# Substitutions in a minibinder against a bacterial transcobalamin-like C-terminal domain-containing protein

Target sequence: MDLVTVQITGGPSTSVAWTQGMNVQQAMELAYVAINNSQQFTYALQYYGSYGYLVMMINETYDSFFSSSAPYWYWELLVNGQPSSLGIDSEILNPGDEVTFQFSQYSANLHSKSSLQVKFDNQLKRD

Starting binder, 64 residues: MVEEFIKALLKASKTLSDDELDKFGFDYARKNPELFEEEIHDGDKGHSMIEIIIELLELVKKHR

Predicted structure:
């Protein structure tokens, strides 16, 4: 039987049956059912339009985007240890994949001298 | 295009506190996700829509 693993860093880890075309959201829904314990695993999603769904809360730990300013904390999606830039409804899984959600702090120093900085500077010239 | 988001942030920053600007920025982006498509597809490592929003909010706050 092909499996995928859904893991919360510092929290539960469970394996669920993989099926062709399965995305991360479907794996999370199966993990929620398999654990069947709201004291061990609950989650809430935020819809971002055409970008899809991102995780807003796991086990009563909410991301920073709805309630506060810096420092920013968020539920980072990792697949096989690699960050994903996709919504959970777009990230397609293969047999044996490990899905990890990690409550991470964003560091702005990773983005210095990016194309965003150039576009920002250009917009300032027009003002 | 992300330039429209930058313009909206710069305008809002003239009257909003840091906390108010954060809420404005995320709300604006959630209502206008198409503005970020090119940045996401241009594929810089680690750039999600959320990271783009945070980076630009930090740039606006440093500027003012």
């Amino acid at each position: 039987m092909d499996l995928v693993t859904v893991q919360i860093t510092g929290g539960p880890s469970t394996s669920v049956a993989w099926t062709q075309g399965m995305n991360v959201q479907q794996a999370m829904e199966l993990a929620y059912v398999a654990i069947n314990n709201s004291q061990q695993f609950t989650y809430a999603l935020q819809y971002y339009g055409s970008y899809g769904y991102l995780v807003m809360m796991i086990n009563e730990t909410y991301d920073s985007f709805f309630s506060s300013s810096a420092p920013y904390w968020y539920w980072e999606l990792l697949v096989n240890g690699q960050p994903s830039s996709l919504g959970i409804d777009s990230e397609i899984l293969n047999p044996g994949d490990e899905v990890t959600f990690q409550f991470s702090q964003y560091s702005a120093n990773l983005h210095s001298k990016s194309s965003l900085q150039v576009k920002f500077d250009n917009q300032l010239k027009r003002d | 295009m992300v330039e429209e988001f930058i313009k909206a942030l710069l305008k809002a920053s003239k009257t909003l506190s840091d906390d108010e600007l954060d809420k404005f920025g995320f709300d604006y982006a959630r209502k206008n996700p198409e503005l970020f498509e090119e940045e996401i597809h241009d594929g810089d490592k680690g750039h999600s829509m959320i990271e783009i929003i945070i980076e630009l909010l930090e740039l606006v706050k440093k500027h003012r």

The site on the target comprised a strand surface (Tyr48, Tyr51, Leu54, Tyr74), neighboring loops (Phe65, Phe66, Tyr72, Ser85, Tyr106) and a helical face (Leu116, Lys119, Phe120, Leu124). All structures and binding outcomes were predicted from models of the complex, not measured. Each design was built on the running best, initially the starting binder, and compared with it.

## Binder helices 1, 2 and 4

I6P + E55I was predicted to destabilize the complex severely. Binder Ile6 had rested against target Lys119, Phe120 and Gln123, while Glu55 had hydrogen-bonded to target Tyr106. No reliable binding geometry emerged for the variant. Proline tends to disrupt helices and isoleucine has no polar side chain, so either could have contributed.

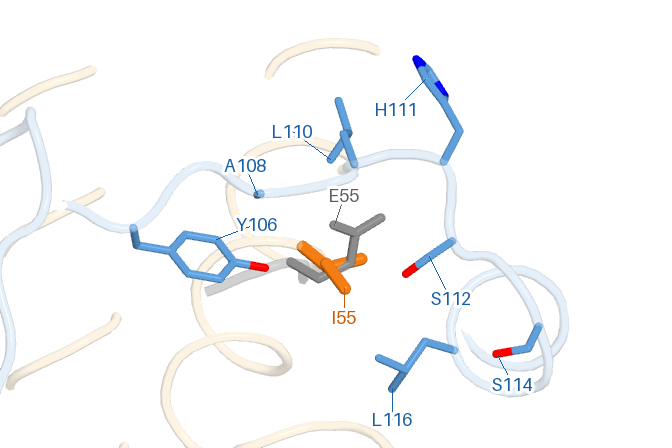
E55I near target Tyr106 and Leu116, with the old side chain gray, the new one orange and target residues blue. Only one of the repeated predictions is pictured each time, with dashes for its possible hydrogen bonds; a bond that most other predictions lack is treated as absent in the text.

R30K + E55K + K61L ranked lower than the starting binder. Originally, binder Arg30 lay against target Gln46 and Tyr48, and Glu55 and Lys61 hydrogen-bonded to target Tyr106 and Tyr72, respectively. Disturbing these polar side chains together was plausibly costly, but the variant's placement was too uncertain to assign new contacts.

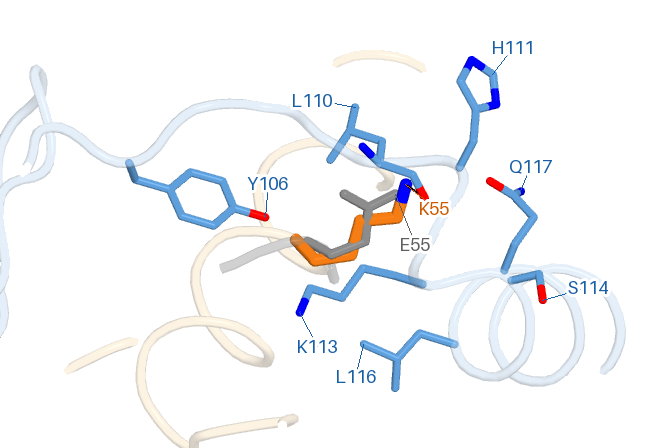
E55K near target Tyr106, Lys113 and Leu116.

F26L + I50L also ranked lower. Binder Phe26 and Ile50 had both touched target Phe65, with Ile50 also reaching target Leu54. The variant could not be positioned with confidence. Since both replacements remained hydrophobic, side-chain shape may have mattered here.

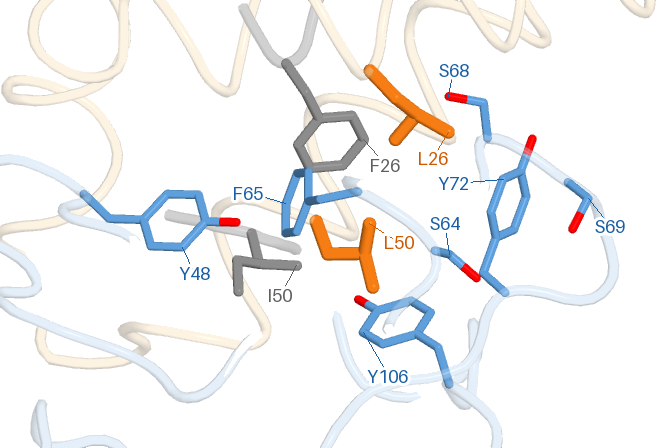
I50L and F26L around target Tyr48, Phe65 and Tyr72.

D22M + L59M was predicted to stabilize the complex and became the running best. Binder Met22 gave up the aspartate's hydrogen bond to target Tyr72 and contact with Ser69, lying instead against Phe66 and Tyr72. Met59 retained target Gln117 and Phe120 and added Leu116. Flexible, nonpolar methionine probably suited these largely hydrophobic surfaces, although the two contributions were not separated.

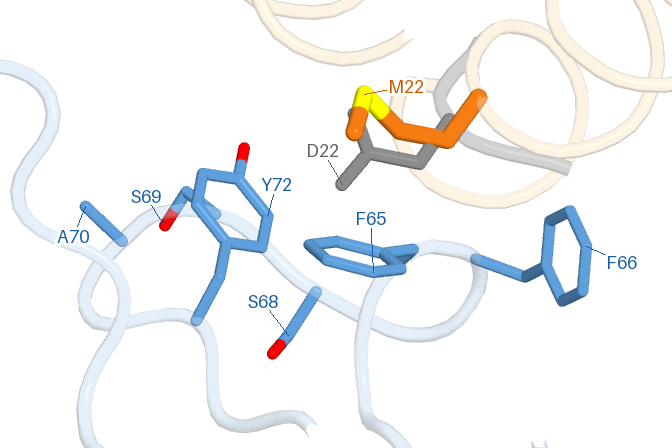
D22M beside target Phe66, Ser69 and Tyr72.

With M22I + R30L, the design ranked lower than the new running best. Binder Ile22 touched target Phe66 and Ser68 but no longer Tyr72. Leu30 kept target Tyr48 while losing the arginine's contacts with Gln46 and Phe66. Both replacements had less reach, a possible reason for the decline.

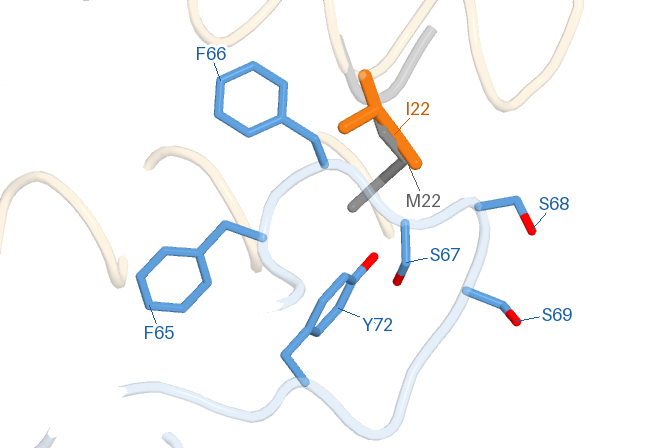
M22I among target Phe66, Ser68 and Tyr72.

D19M + I50V + E51K left the ranking essentially unchanged and was not retained. Binder residue 19 only grazed the target loop around Phe66 in either form. Val50 kept target Tyr48 and Phe65 while exchanging Leu54 for Tyr106, and Lys51 lay against Tyr106 as the glutamate had. The largely preserved packing may explain why even a charge reversal was tolerated.

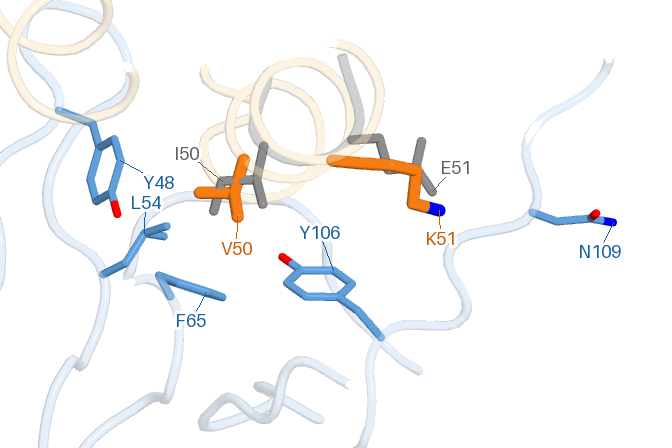
I50V and E51K near target Tyr48, Leu54, Phe65 and Tyr106.

F26T + M59F ranked far lower. Binder Thr26 retained target Phe66 but lost Phe65, and the binder's Met22 also parted from Phe66. Phe59 kept the methionine's partners and added target Lys113. Removing the ring at position 26 probably thinned the aromatic packing, though a poor fit of the rigid Phe59 could not be excluded.

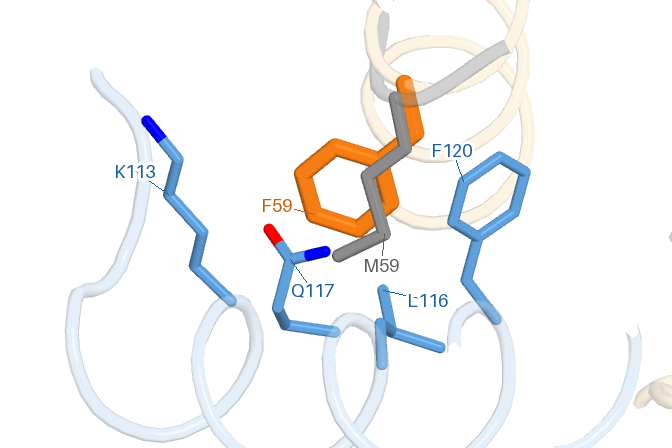
M59F against target Lys113, Leu116, Gln117 and Phe120.

K23R + H63Y ranked higher, and both substitutions were carried forward. Where binder Lys23 had scarcely reached target Phe66, arginine lay against it and hydrogen-bonded to its backbone. Tyr63 met the same target residues as histidine, Phe120 and Leu124, with a larger ring. Either could have helped, as could the hydrogen bond regained between binder Glu55 and target Tyr106.

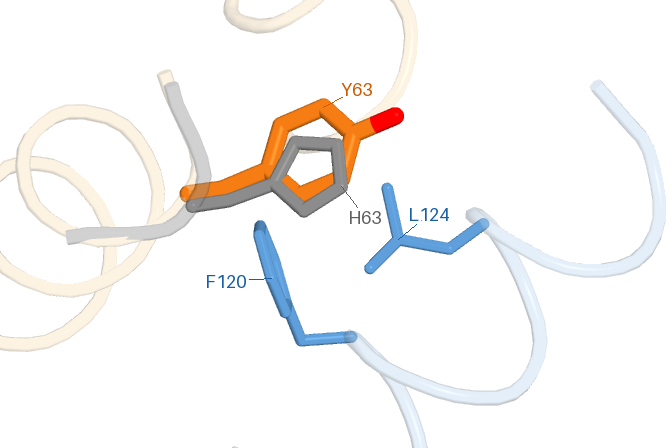
H63Y beside target Phe120 and Leu124.

K7A + I50V + E55K was predicted to destabilize the complex. Binder Ala7 settled against target Gln123, which lysine had only brushed, and Val50 added target Tyr106 to its partners. Lys55 exchanged the glutamate's hydrogen bond to Tyr106 for one to the backbone of target His111. I50V had appeared in a neutral design, making E55K the likelier liability, perhaps also because it brought positive charge near target Lys113.

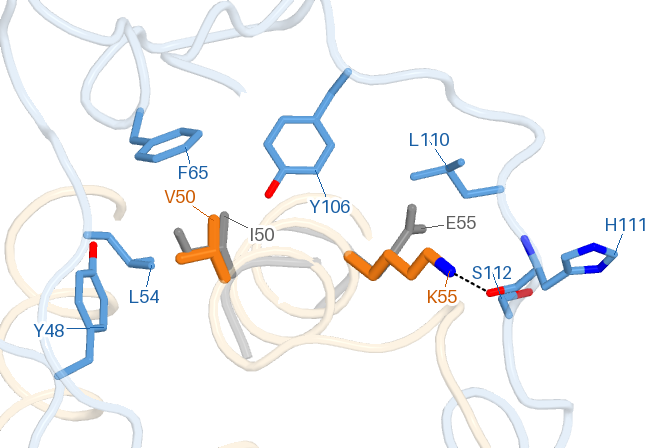
E55K and I50V near target Phe65, Tyr106 and His111.

## The binder's central loop and surrounding helices

I40V + D44N + H47E ranked below the running best. Binder Val40 still touched target Tyr51, and Asn44 still hydrogen-bonded to target Ser85, now through its backbone as well. Glu47 replaced the histidine's packing on target Tyr74 with a hydrogen bond but lay close to target Glu76. Repulsion between the carboxylates may have compounded the loss of the ring.

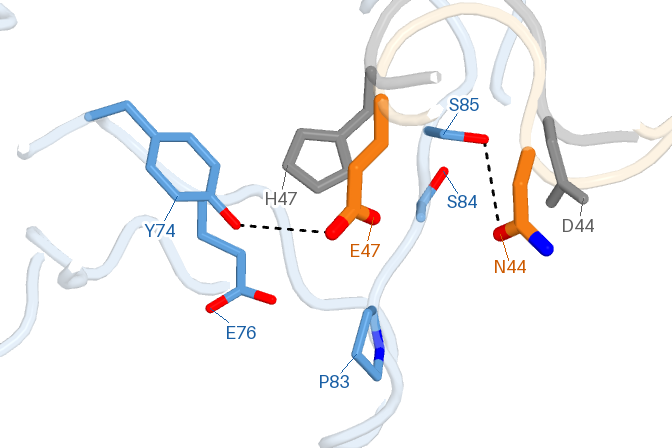
H47E and D44N near target Tyr74, Glu76 and Ser85.

A large drop in rank followed P33A + E58Q. Binder Ala33 still touched target Tyr51 but lacked the proline's contact with Gly49 and backbone hydrogen bond to Tyr51. Gln58 remained against target Tyr72 without the glutamate's hydrogen bond. Proline's rigidity may have helped position helix 3, and a carboxylate is generally a better acceptor than an amide for a tyrosine hydroxyl.

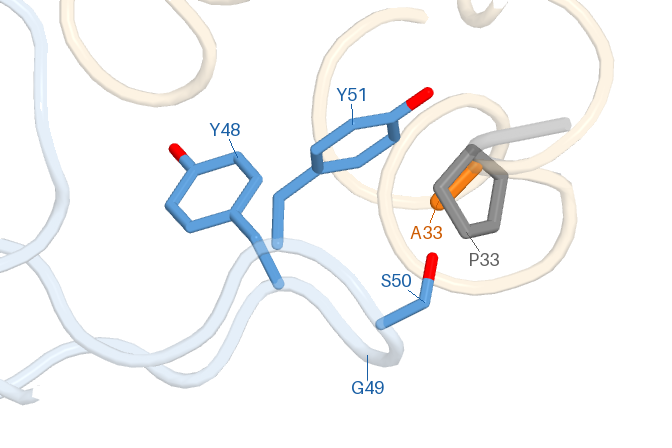
P33A beside target Gly49 and Tyr51.

R23N + E39D + I54G ranked about level with the running best and was not adopted. Binder Asn23 hydrogen-bonded to the backbone of target Phe65 and Ser68 instead of Phe66. Asp39 lost the salt bridge to target Lys119, and Gly54 surrendered nearly all of the isoleucine's packing against target Phe65, Tyr72 and Tyr106. The binder shifted, and its Glu3 paired with Lys119, perhaps compensating in part. The contacts did not fully explain this tolerance.

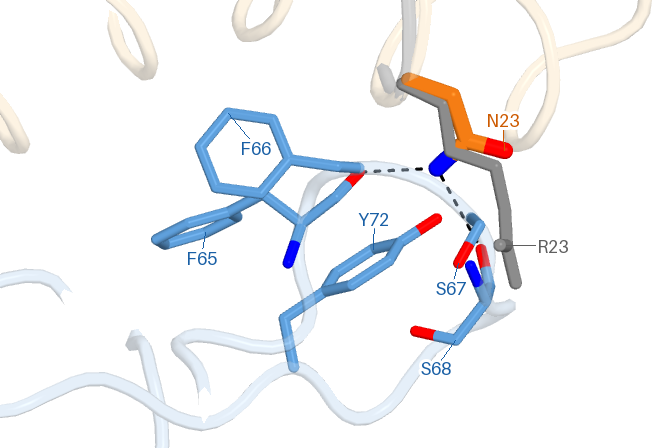
R23N near target Phe65, Phe66 and Ser68, with the old binder superimposed on the new pose.

F26I + R30E + I52F was predicted to destabilize the complex markedly. Binder Ile26 touched target Tyr48 and Phe66 in place of Phe65. Glu30 stayed against Tyr48 but lost the arginine's hydrogen bond to it and contact with target Gln46. Phe52 met target Leu116, as isoleucine had. The result resembled earlier replacements at positions 26 and 30, suggesting that the ring and the long guanidinium side chain were useful.

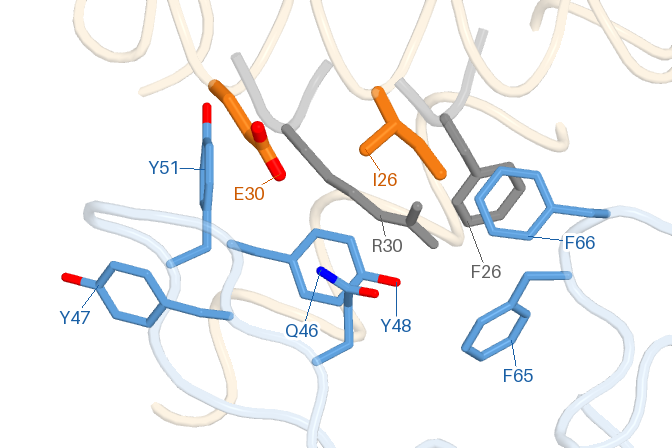
R30E and F26I near target Gln46, Tyr48 and Phe65.

I52V + Y63L ranked lower. Binder Val52 still contacted target Leu116, and Leu63 still contacted target Phe120 and Leu124. The smaller side chains may have covered this face less completely. Farther away, binder Gly46 and His47 lost contact with target Ser85, and His47 with Tyr74, so the cause may not have been local.

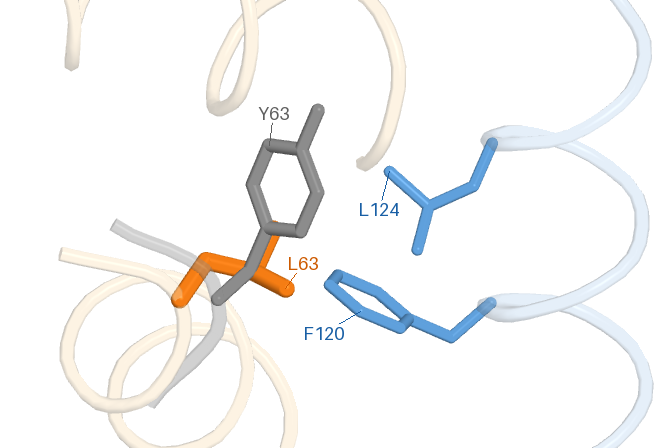
Y63L beside target Phe120 and Leu124.

E37D + H41K + D44P was predicted to stabilize the complex and replaced the running best. Binder Glu37 had hardly touched target Tyr51, whereas Asp37 hydrogen-bonded to it through both side chain and backbone. Pro44 traded a hydrogen bond to target Ser85 for packing against Tyr51, Leu86 and Ser90 and a backbone hydrogen bond with Gly87. Residue 41 made no consistent target contact in either form. The shorter acid and a stiffer loop probably seated this segment more closely, although no substitution was tested alone.

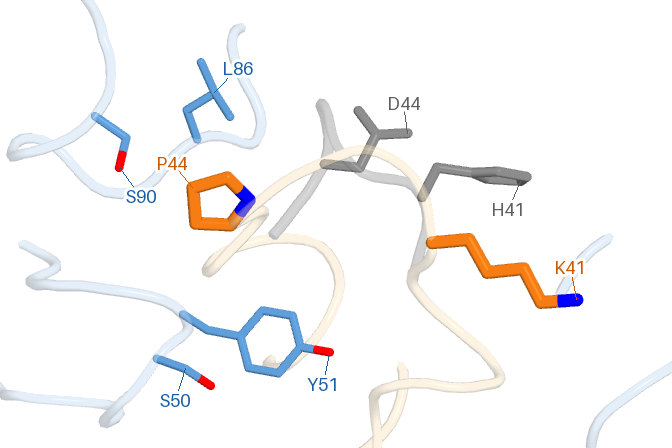
D44P and H41K, with target Tyr51, Leu86 and Ser90 drawn and the old binder superimposed on the new pose.

## Along binder helix 4

H47K + E51Q ranked much lower. Binder His47 had nestled against target Leu54, Tyr74 and Ser85, with a backbone hydrogen bond to Ser85, whereas Lys47 only skimmed Ser85 and Leu116. Gln51 kept target Tyr106 and gained a hydrogen bond to Tyr74, but binder Phe36 and Pro44 left target Tyr51. Because position 51 had tolerated lysine in another design, loss of the histidine ring was the more probable cause.

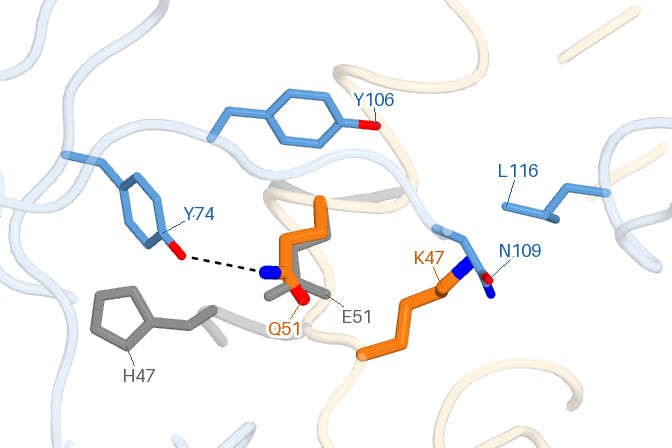
H47K and E51Q near target Tyr74, Tyr106 and Leu116, with the old binder superimposed on the new pose.

For V60S + K61D, the prediction was a strongly destabilized complex. Binder Val60 had touched target Phe120, and Lys61 had hydrogen-bonded to target Tyr72 and the Ser68 backbone. Neither replacement held a steady contact, and the binder shifted, drawing its Asp18 and Asp19 away from Ser68. Serine was probably too small and polar for Phe120, while aspartate lacked the lysine's reach and donor group.

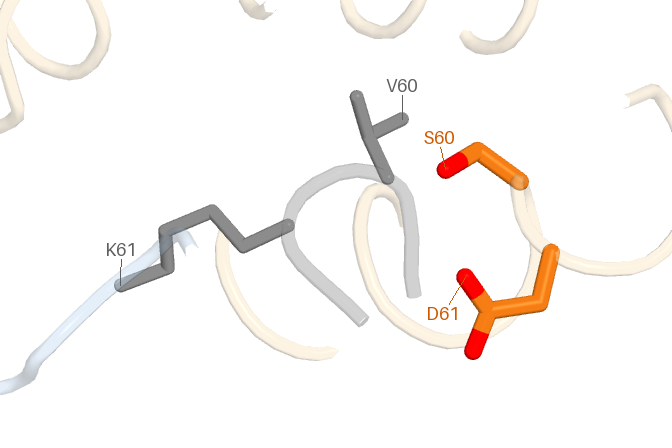
K61D and V60S, with the old binder superimposed on the new pose and no target residue near enough to draw.

## The resulting interface

The best design overall carried D22M + K23R + E37D + H41K + D44P + L59M + H63Y. It ranked far higher than the starting binder, and its interface was modeled with confidence.

Final sequence: MVEEFIKALLKASKTLSDDELMRFGFDYARKNPELFDEEIKDGPKGHSMIEIIIELLEMVKKYR

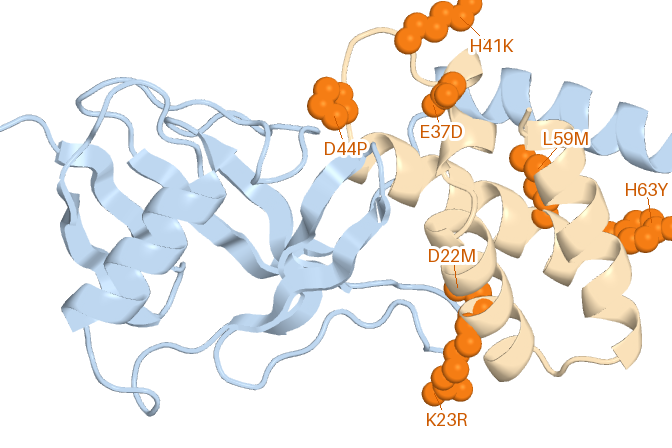
The final complex, with the target pale blue, the binder pale orange and substituted side chains as orange spheres.

Because substitutions were made in groups, individual preferences remained inferences. At target Tyr48, Phe65, Phe66 and Tyr72, the predictions favored a flexible hydrophobe at binder position 22, an aromatic ring at 26 and arginine at 30. Along target Leu116, Phe120 and Leu124, they favored nonpolar or aromatic packing from binder Ile52, Met59, Val60 and Tyr63. Around target Tyr51, Tyr74 and Ser85, they favored binder Pro33, Asp37 and Pro44, with histidine at 47.

The preferred polar contacts were binder Glu55 with target Tyr106, binder Glu58 and Lys61 with target Tyr72, and a hydrogen-bond donor at binder position 23 facing the target's Phe66 loop. Binder positions 19, 39, 50, 51 and 54 tolerated some change in particular combinations. The predictions argued against replacing the rings at binder positions 26, 47 and 63, shortening Arg30, removing the acids at 55 and 58, introducing proline into helix 1, and shrinking the side chains at 60 and 61.